Mutating a minibinder against a HepT-like ribonuclease domain-containing protein

Our target is a HepT-like ribonuclease domain-containing protein from an unclassified Prevotella: MREHSRDHGRLEDILKYAKNVEQIVNGITYEQFVDDIRIYYSVMKNIEVIGEAANMLTRHFRETHTELPWRLIVSMRNVLVHGYAQVSDADLWQTATNDILPLREQVQRYLSDIDWEQWAQGENPYTEIDNAVYKQAIESARRMKAKGYAVEDIVEITGLTNEEIERL

Our starting design is a minibinder of 66 residues: MRRRRRKFSKPIRRFVRRAVYLADAAASADPGGPDEIREYLEIAKERMTPEEYDELRREYDRRRAQ

Here is the predicted structure of the unmutated complex.
Amino acid sequence: MREHSRDHGRLEDILKYAKNVEQIVNGITYEQFVDDIRIYYSVMKNIEVIGEAANMLTRHFRETHTELPWRLIVSMRNVLVHGYAQVSDADLWQTATNDILPLREQVQRYLSDIDWEQWAQGENPYTEIDNAVYKQAIESARRMKAKGYAVEDIVEITGLTNEEIERL
Amino acid sequence: MRRRRRKFSKPIRRFVRRAVYLADAAASADPGGPDEIREYLEIAKERMTPEEYDELRREYDRRRAQ
């Protein structure tokens, strides 16, 4: 029941990260992208957290909103961030410049079109599974935060958003 | 019977093709790592046009034959 209420915030975070990618690559060339490690890794990081936020959507949301290939989006983190050594700089660039836009547009449509009050109150047939995944991520983040880990490291390990970690 | 899967929109089909290519490259570079390519090919077969899937499959087969 309450797991559905988190889907709205997950989509808002995906929208934010997708907009970050678009903003970062706007007006730069491929050479600028590959030659500036800050730009390169900022794009990679935003794509990584898109995948983590998508992974934290409820199973019910993903099964009922199939305009996006959620399974591929969730896995994109591992393919782009950890896929060594033959995932090229050009592939990352094409993902950032061509693929993020239609993702952002569809996420914006979900945010605009879904009645989030009604969705939050609806029954979740996967409540136990979704709740266990989220509870484990929250518990891990609390332990890491108490030990002084940087928020970026907590995001990478747990899949939670910056905002969720800051609230703990 | 109730479950119908429309094809993805054209921009999303383009992303799926790239995602399959990237997953194949990652699997080839790290044979001991996760290999999700079969699942990606299943999604592509279901949600892309037959012509797009056939082309994607031929490219995949060509890379693996090398």

The site is mostly helical. The target offers a nonpolar patch that includes Leu68, Pro69, Leu72, Met76 and Pro102, bordered by the charges of Arg71, Asp91 and Asp99. The binder lays its first helix across this patch, and its second helix sits against target Arg71, Leu72 and Ser75. Every structure here, and every gain, loss or tie, is a computed estimate rather than a measurement. Mutations are always in the binder, and each variant is built on the best design so far, the current lead.

We begin with Phe8→Asn, which in this model appears to leave the binder far worse at binding. Phe8 sits in a loop before the first helix and rests on target Glu67, Leu68 and Pro69. With asparagine, the binder cannot be placed reliably. A small polar amide is probably a poor substitute for a ring covering leucine and proline.

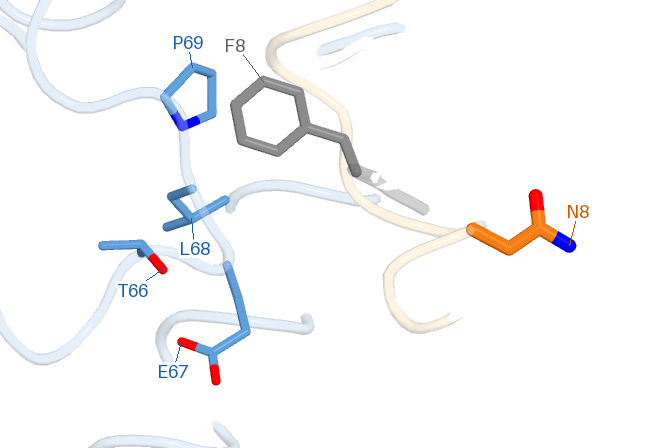
Phe8→Asn is overlaid on the earlier pose near target Glu67, Leu68 and Pro69, with the old side chain gray, the new one orange and target residues blue. Here and below, any dashes link polar atoms that lie close in one sampled model; the description keeps to bonds found in a majority of the models.

Predicted binding with Arg18→Glu and Glu39→Asp worsens sharply. Arg18, in the first helix, forms a salt bridge with target Asp99, and Glu39, in the second, forms one with target Arg71. The variant has no dependable pose. Reversing one charge and shortening the reach of the other could break both pairs, though we cannot divide the blame.

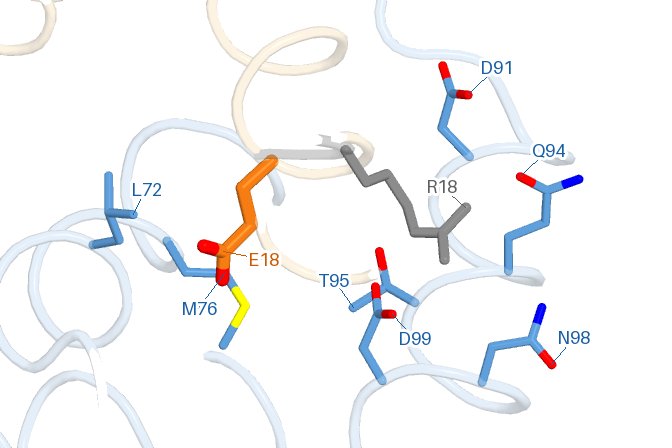
Arg18→Glu is overlaid on the earlier pose near target Asp91, Gln94 and Asp99.

Against the current lead, the Ile12→Lys variant ranks far lower for predicted binding. Ile12 nestles among target Leu68, Pro69 and Pro102, and with lysine no convincing complex emerges. The likely cost is burying a charge among residues that cannot compensate for its lost water.

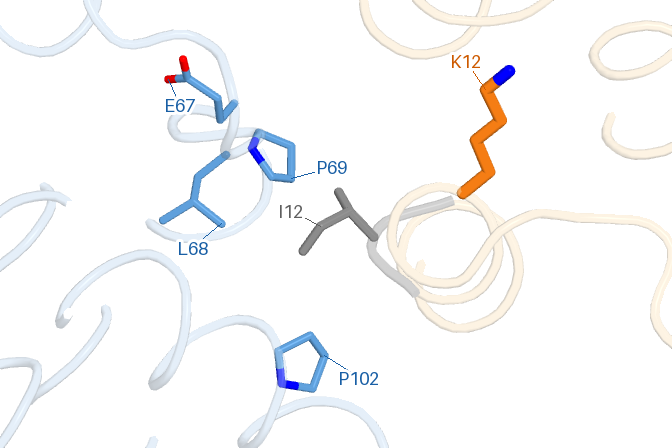
Ile12→Lys is overlaid on the earlier pose near target Leu68, Pro69 and Pro102.

In this model, Phe15→Ile with Arg18→Tyr appears to weaken binding greatly. Phe15 lies against target Pro69, Ile73, Met76 and Asp99, so the pair shrinks a broad contact while removing the charge that meets Asp99. Either might explain why the binder's placement becomes uncertain.

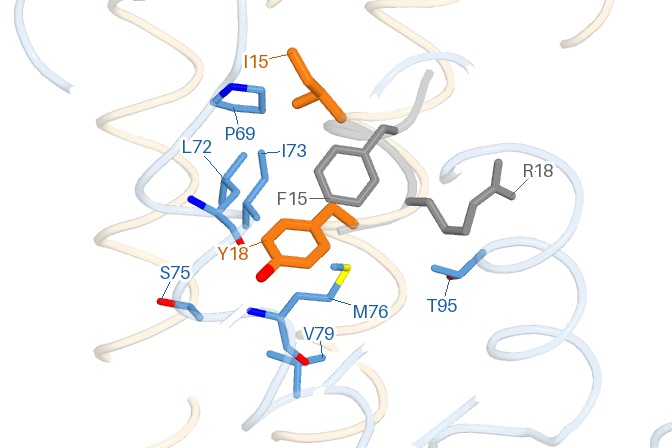
Phe15→Ile and Arg18→Tyr are overlaid on the earlier pose near target Pro69, Met76 and Thr95.

Computed binding with Asp24→Gly improves, and this variant becomes the current lead. Neither residue at this first-helix position keeps contact with the target. Elsewhere, binder Phe15 gains target Leu72 and Thr95, Ala23 gains target Val79, and Ile43 loses target Arg71. The helix may settle differently, but the contacts offer no direct explanation.

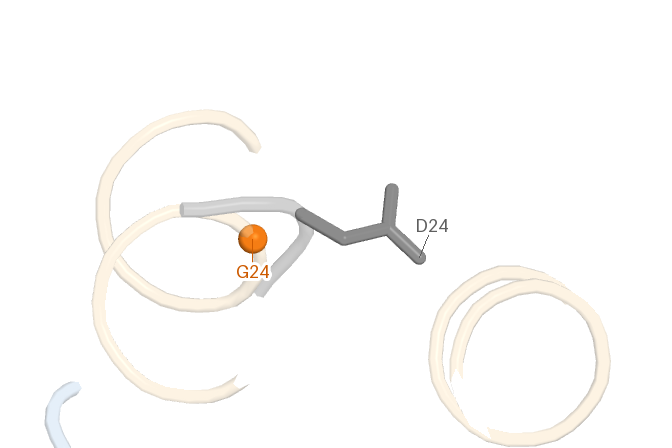
Asp24→Gly is shown with no target residue close enough to draw.

Compared with that new lead, the Phe15→Lys variant ranks far lower for predicted binding. The binder adopts a different pose, in which Lys15 meets target Tyr126 and Ile129 and pairs with Asp130. The largely nonpolar surface that held the ring presumably cannot accommodate a charge, and a new salt bridge elsewhere need not mean progress.

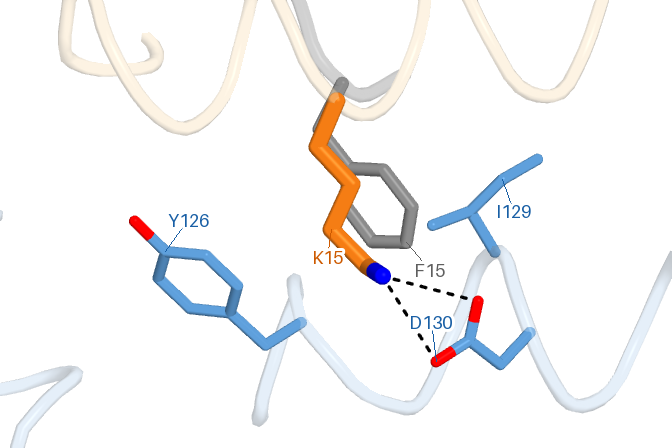
Phe15→Lys is shown near target Tyr126, Ile129 and Asp130, with the old binder laid onto the new pose.

In this model, Glu36→Tyr appears to leave binding no better or worse. From the second helix, Glu36 touches target Ser75 and Val79. Tyrosine keeps both, reaches target Arg142 and hydrogen bonds to Asn78. However, binder Phe15 and Ala23 give up their recent gains, which may cancel the benefit. The current lead stays.

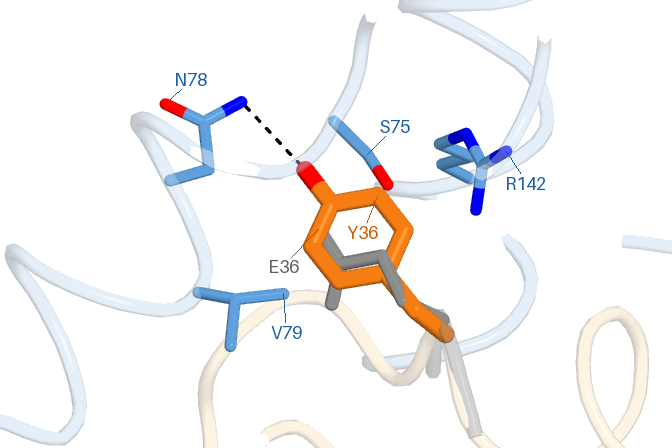
Glu36→Tyr is shown near target Ser75, Asn78, Val79 and Arg142.

Predicted binding with Phe15→Leu and Ala23→Leu improves, and we carry both forward. Leu15 retains only target Asp99, while Leu23 trades alanine's contact with target Val79 for Leu72, Ser75 and Met76. Binder Arg18 switches its salt bridge from target Asp99 to Asp91, and Tyr40 gains a hydrogen bond to target Ser75. Shifting nonpolar bulk along the helix may improve the fit, but neither mutation is tested alone.

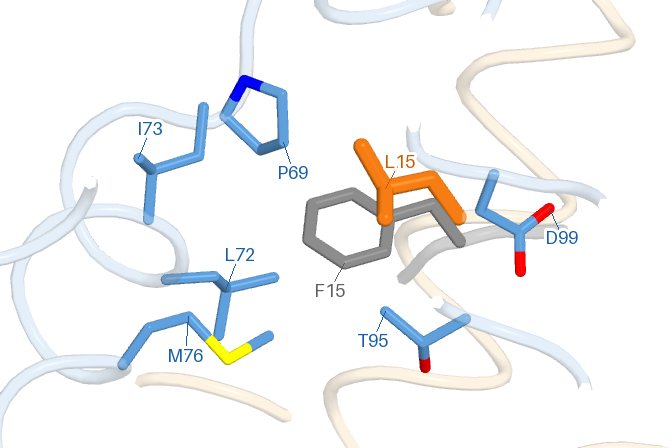
Phe15→Leu is shown near target Pro69, Leu72, Met76 and Asp99.

Set against the current lead, the variant with Pro11→Ala and Ala27→Ile ranks far lower in computed binding. Ala11 still touches target Pro102, and position 27 has no lasting contact before or after. Between them, contacts rearrange: binder Leu22 loses target Val87, and Leu23 exchanges target Leu72 and Met76 for Val79. The first helix may sit less well, through either mutation.

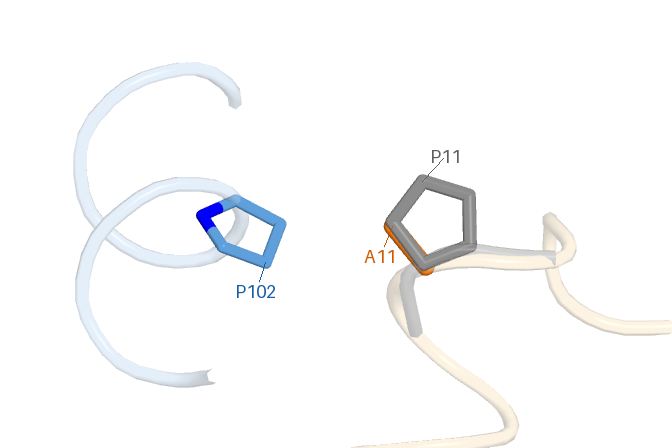
Pro11→Ala is shown beside target Pro102.

In this model, Leu22→Ile with Tyr60→Phe appears to make the binder better at binding, and both join the current lead. Ile22 keeps leucine's contacts with target Met76, Val87, Asp91 and Leu92 and adds Val79, while binder Ala25 gains target Val87. Position 60, in the third helix, holds no steady contact either way. Isoleucine's branching may suit this mostly nonpolar patch, though Phe60 could contribute through the binder's own fold.

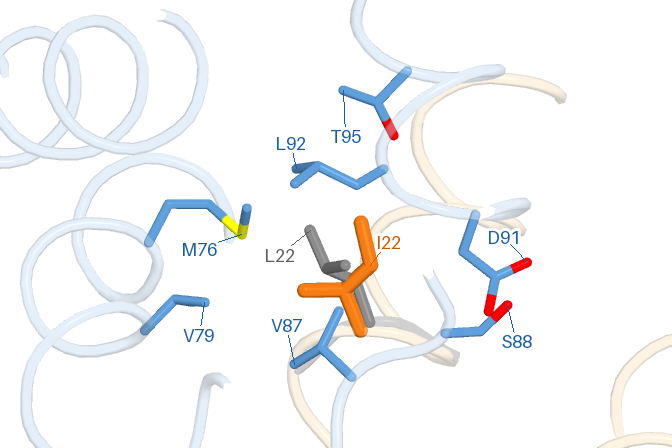
Leu22→Ile is shown among target Met76, Val79, Val87, Asp91 and Leu92.

Predicted binding with Leu15→Met and Ala19→Phe holds, so neither is kept. Met15 reaches beyond target Asp99 to Pro69 and Leu103, and Phe19 extends from target Leu72 to Ile73, Met76 and Thr95. Meanwhile binder Ile22 loses target Val79 and Ala25 loses target Val87, so the added bulk may simply redistribute the packing.

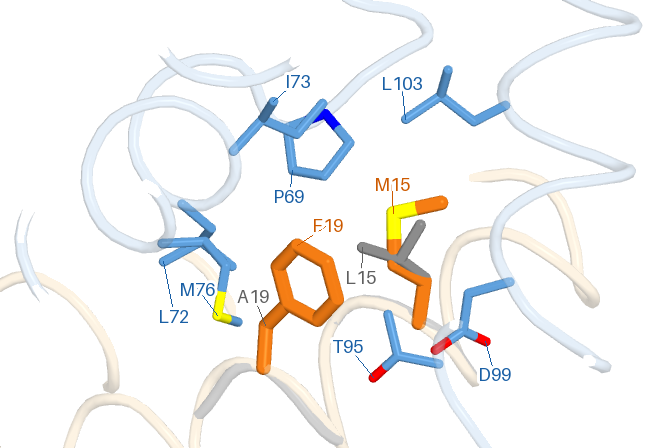
Leu15→Met and Ala19→Phe are shown near target Pro69, Leu72, Met76 and Leu103.

Next to the current lead, the variant with Phe8→Ala and Leu15→Met ranks lower for predicted binding. Met15 makes the same added contacts, but Ala8 lets go of target Glu67, Leu68 and Pro69, and binder Ile12 also slips off the latter two. Losing the ring plausibly loosens this whole end of the interface.

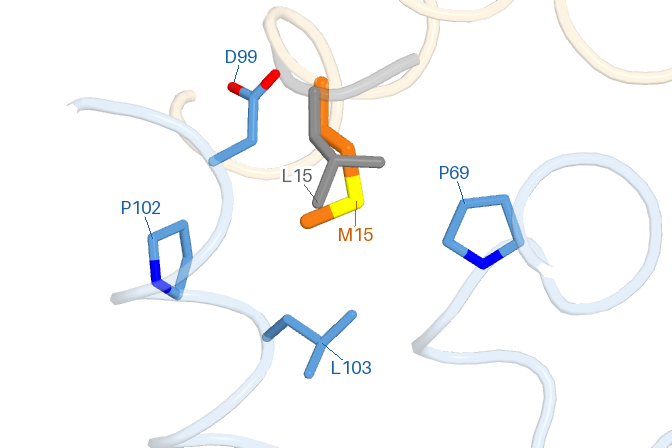
Leu15→Met is shown near target Pro69, Asp99, Pro102 and Leu103.

In this model, Leu15→Met with Glu36→Leu appears to make no real difference to binding, and the current lead stands. Met15 again reaches target Pro69 and Leu103. Glu36 has no stable contact in the current lead, and leucine only grazes target Arg71, so it probably buries little surface.

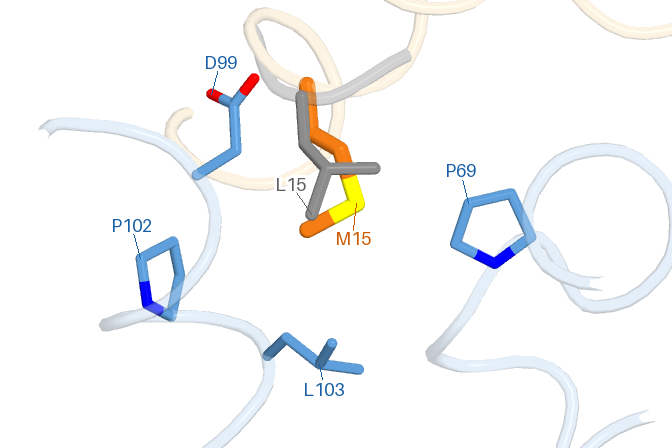
Leu15→Met is drawn with target Pro69, Asp99, Pro102 and Leu103.

Computed binding with Arg18→Tyr and Leu23→Asp worsens greatly, and no trustworthy pose remains. Tyrosine cannot replace the salt bridge to target Asp91, and aspartate brings a charge to where leucine met target Leu72 and Met76. Both are plausible causes.

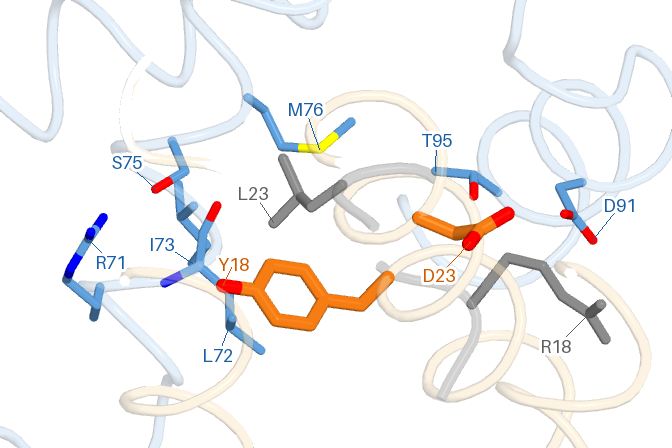
Arg18→Tyr and Leu23→Asp are overlaid on the earlier pose near target Leu72, Met76 and Asp91.

Benchmarked against the current lead, Leu15→Met alone ranks about equally for predicted binding and is not adopted. Methionine adds target Pro69 and Leu103, while binder Arg18 moves its salt bridge from target Asp91 to Asp99. This tie suggests that Phe8→Ala caused the loss when the two mutations came together.

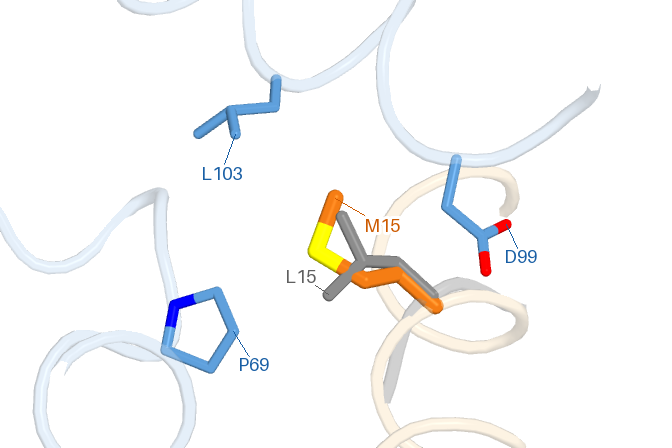
Leu15→Met is shown beside target Pro69, Asp99 and Leu103.

In this model, Ala19→Phe alone appears to leave binding about where it was, so alanine stays. The ring again adds target Ile73, Met76 and Thr95, while binder Ile22 and Ala25 lose target Val79 and Val87 respectively. Contacts gained at one turn of the helix seem to be paid for further along.

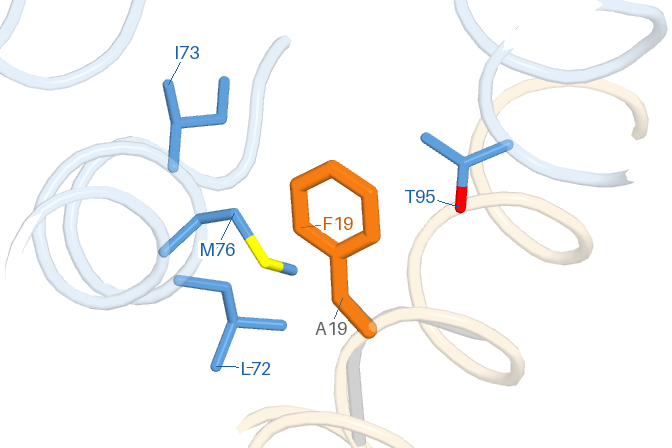
Ala19→Phe is shown near target Leu72, Ile73, Met76 and Thr95.

Predicted binding with Asp30→Glu and Arg38→Ala holds, and neither is carried forward. In the binder's loop, the longer Glu30 turns a glancing touch on target His82 into a fuller contact, apparently to little effect. Position 38, in the second helix, has no regular partner on the target with either side chain.

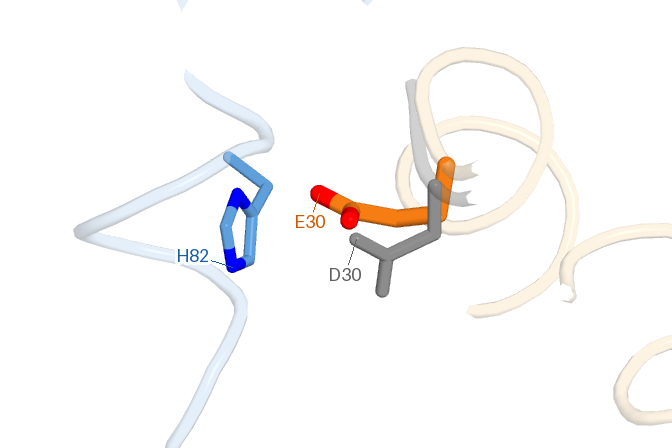
Asp30→Glu is shown beside target His82.

Relative to the current lead, the variant with Arg18→Tyr and Val20→Tyr ranks far lower for modelled binding, and its placement is unreliable. It gives up the arginine that lies along target Asp91, Gln94 and Thr95, and puts a large ring where valine only brushed target Leu72. Lost charge pairing, crowding or both could be responsible.

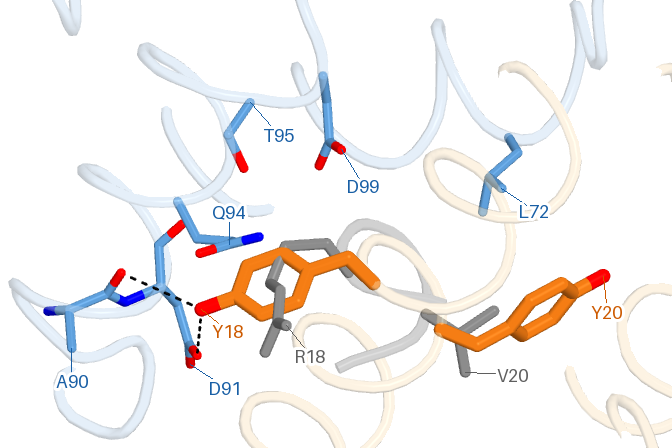
Arg18→Tyr and Val20→Tyr are shown near target Leu72, Asp91, Gln94 and Thr95.

In this model, Tyr21→Glu with Arg63→Gln appears to leave the binder far worse at binding. Tyr21 lightly touches target Asp91, and Arg63 forms a salt bridge to it from the third helix. Neither replacement keeps contact, and binder Arg18 also leaves for target Asp99. Removing a positive charge and adding a negative one near Asp91 probably works against this acidic edge.

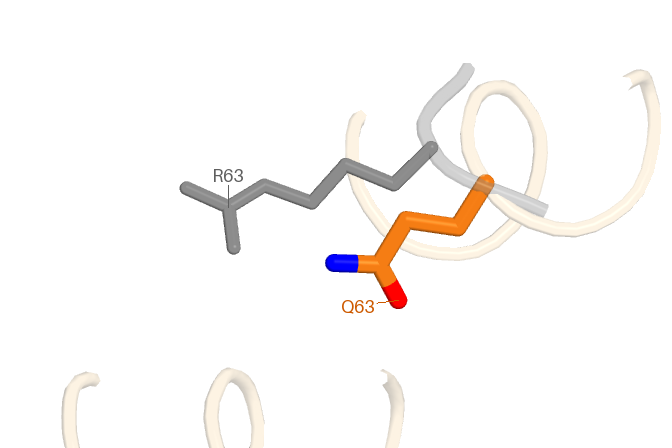
Arg63→Gln is shown with no target residue close enough to draw.

The best design overall therefore carries Phe15→Leu, Leu22→Ile, Ala23→Leu, Asp24→Gly and Tyr60→Phe. Its predicted binding is far better than that of the starting design, and its interface is modelled with confidence. Here is its sequence: MRRRRRKFSKPIRRLVRRAVYILGAAASADPGGPDEIREYLEIAKERMTPEEYDELRREFDRRRAQ

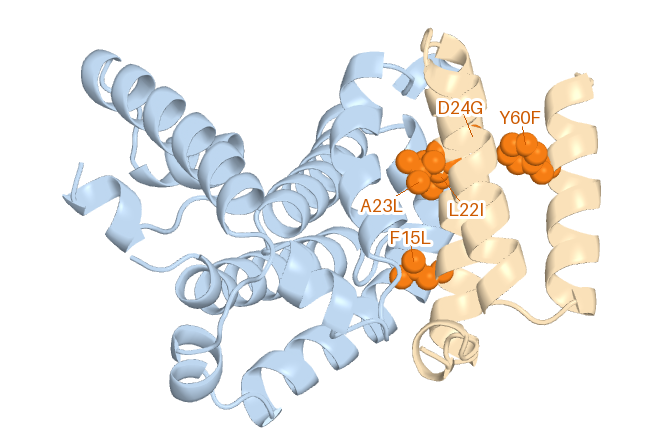
The final complex is shown with the target pale blue, the binder pale orange and the side chains that differ from the start as orange spheres.

So what does this target want? The predictions favor a nonpolar stripe along the binder. It starts with an aromatic ring at position 8 and an aliphatic side chain at 12, both over target Leu68 and Pro69. It continues through leucine or methionine at 15 to isoleucine at 22 and leucine at 23, which cover the region around target Leu72, Met76 and Val87. Just off that stripe, glycine is preferred to aspartate at 24, for reasons that remain unclear.

At the edges, the predictions favor keeping complementary charges: binder Arg18 and Arg63 toward the acidic side around target Asp91, and Glu39 toward target Arg71, although these were only changed in pairs of mutations. They argue against charged residues at binder positions 12, 15 and probably 23, against a small side chain at 8, and against changing Pro11 and Ala27 together. Extra bulk at 19, 30 or 36 can add contacts, but brings no predicted gain in binding.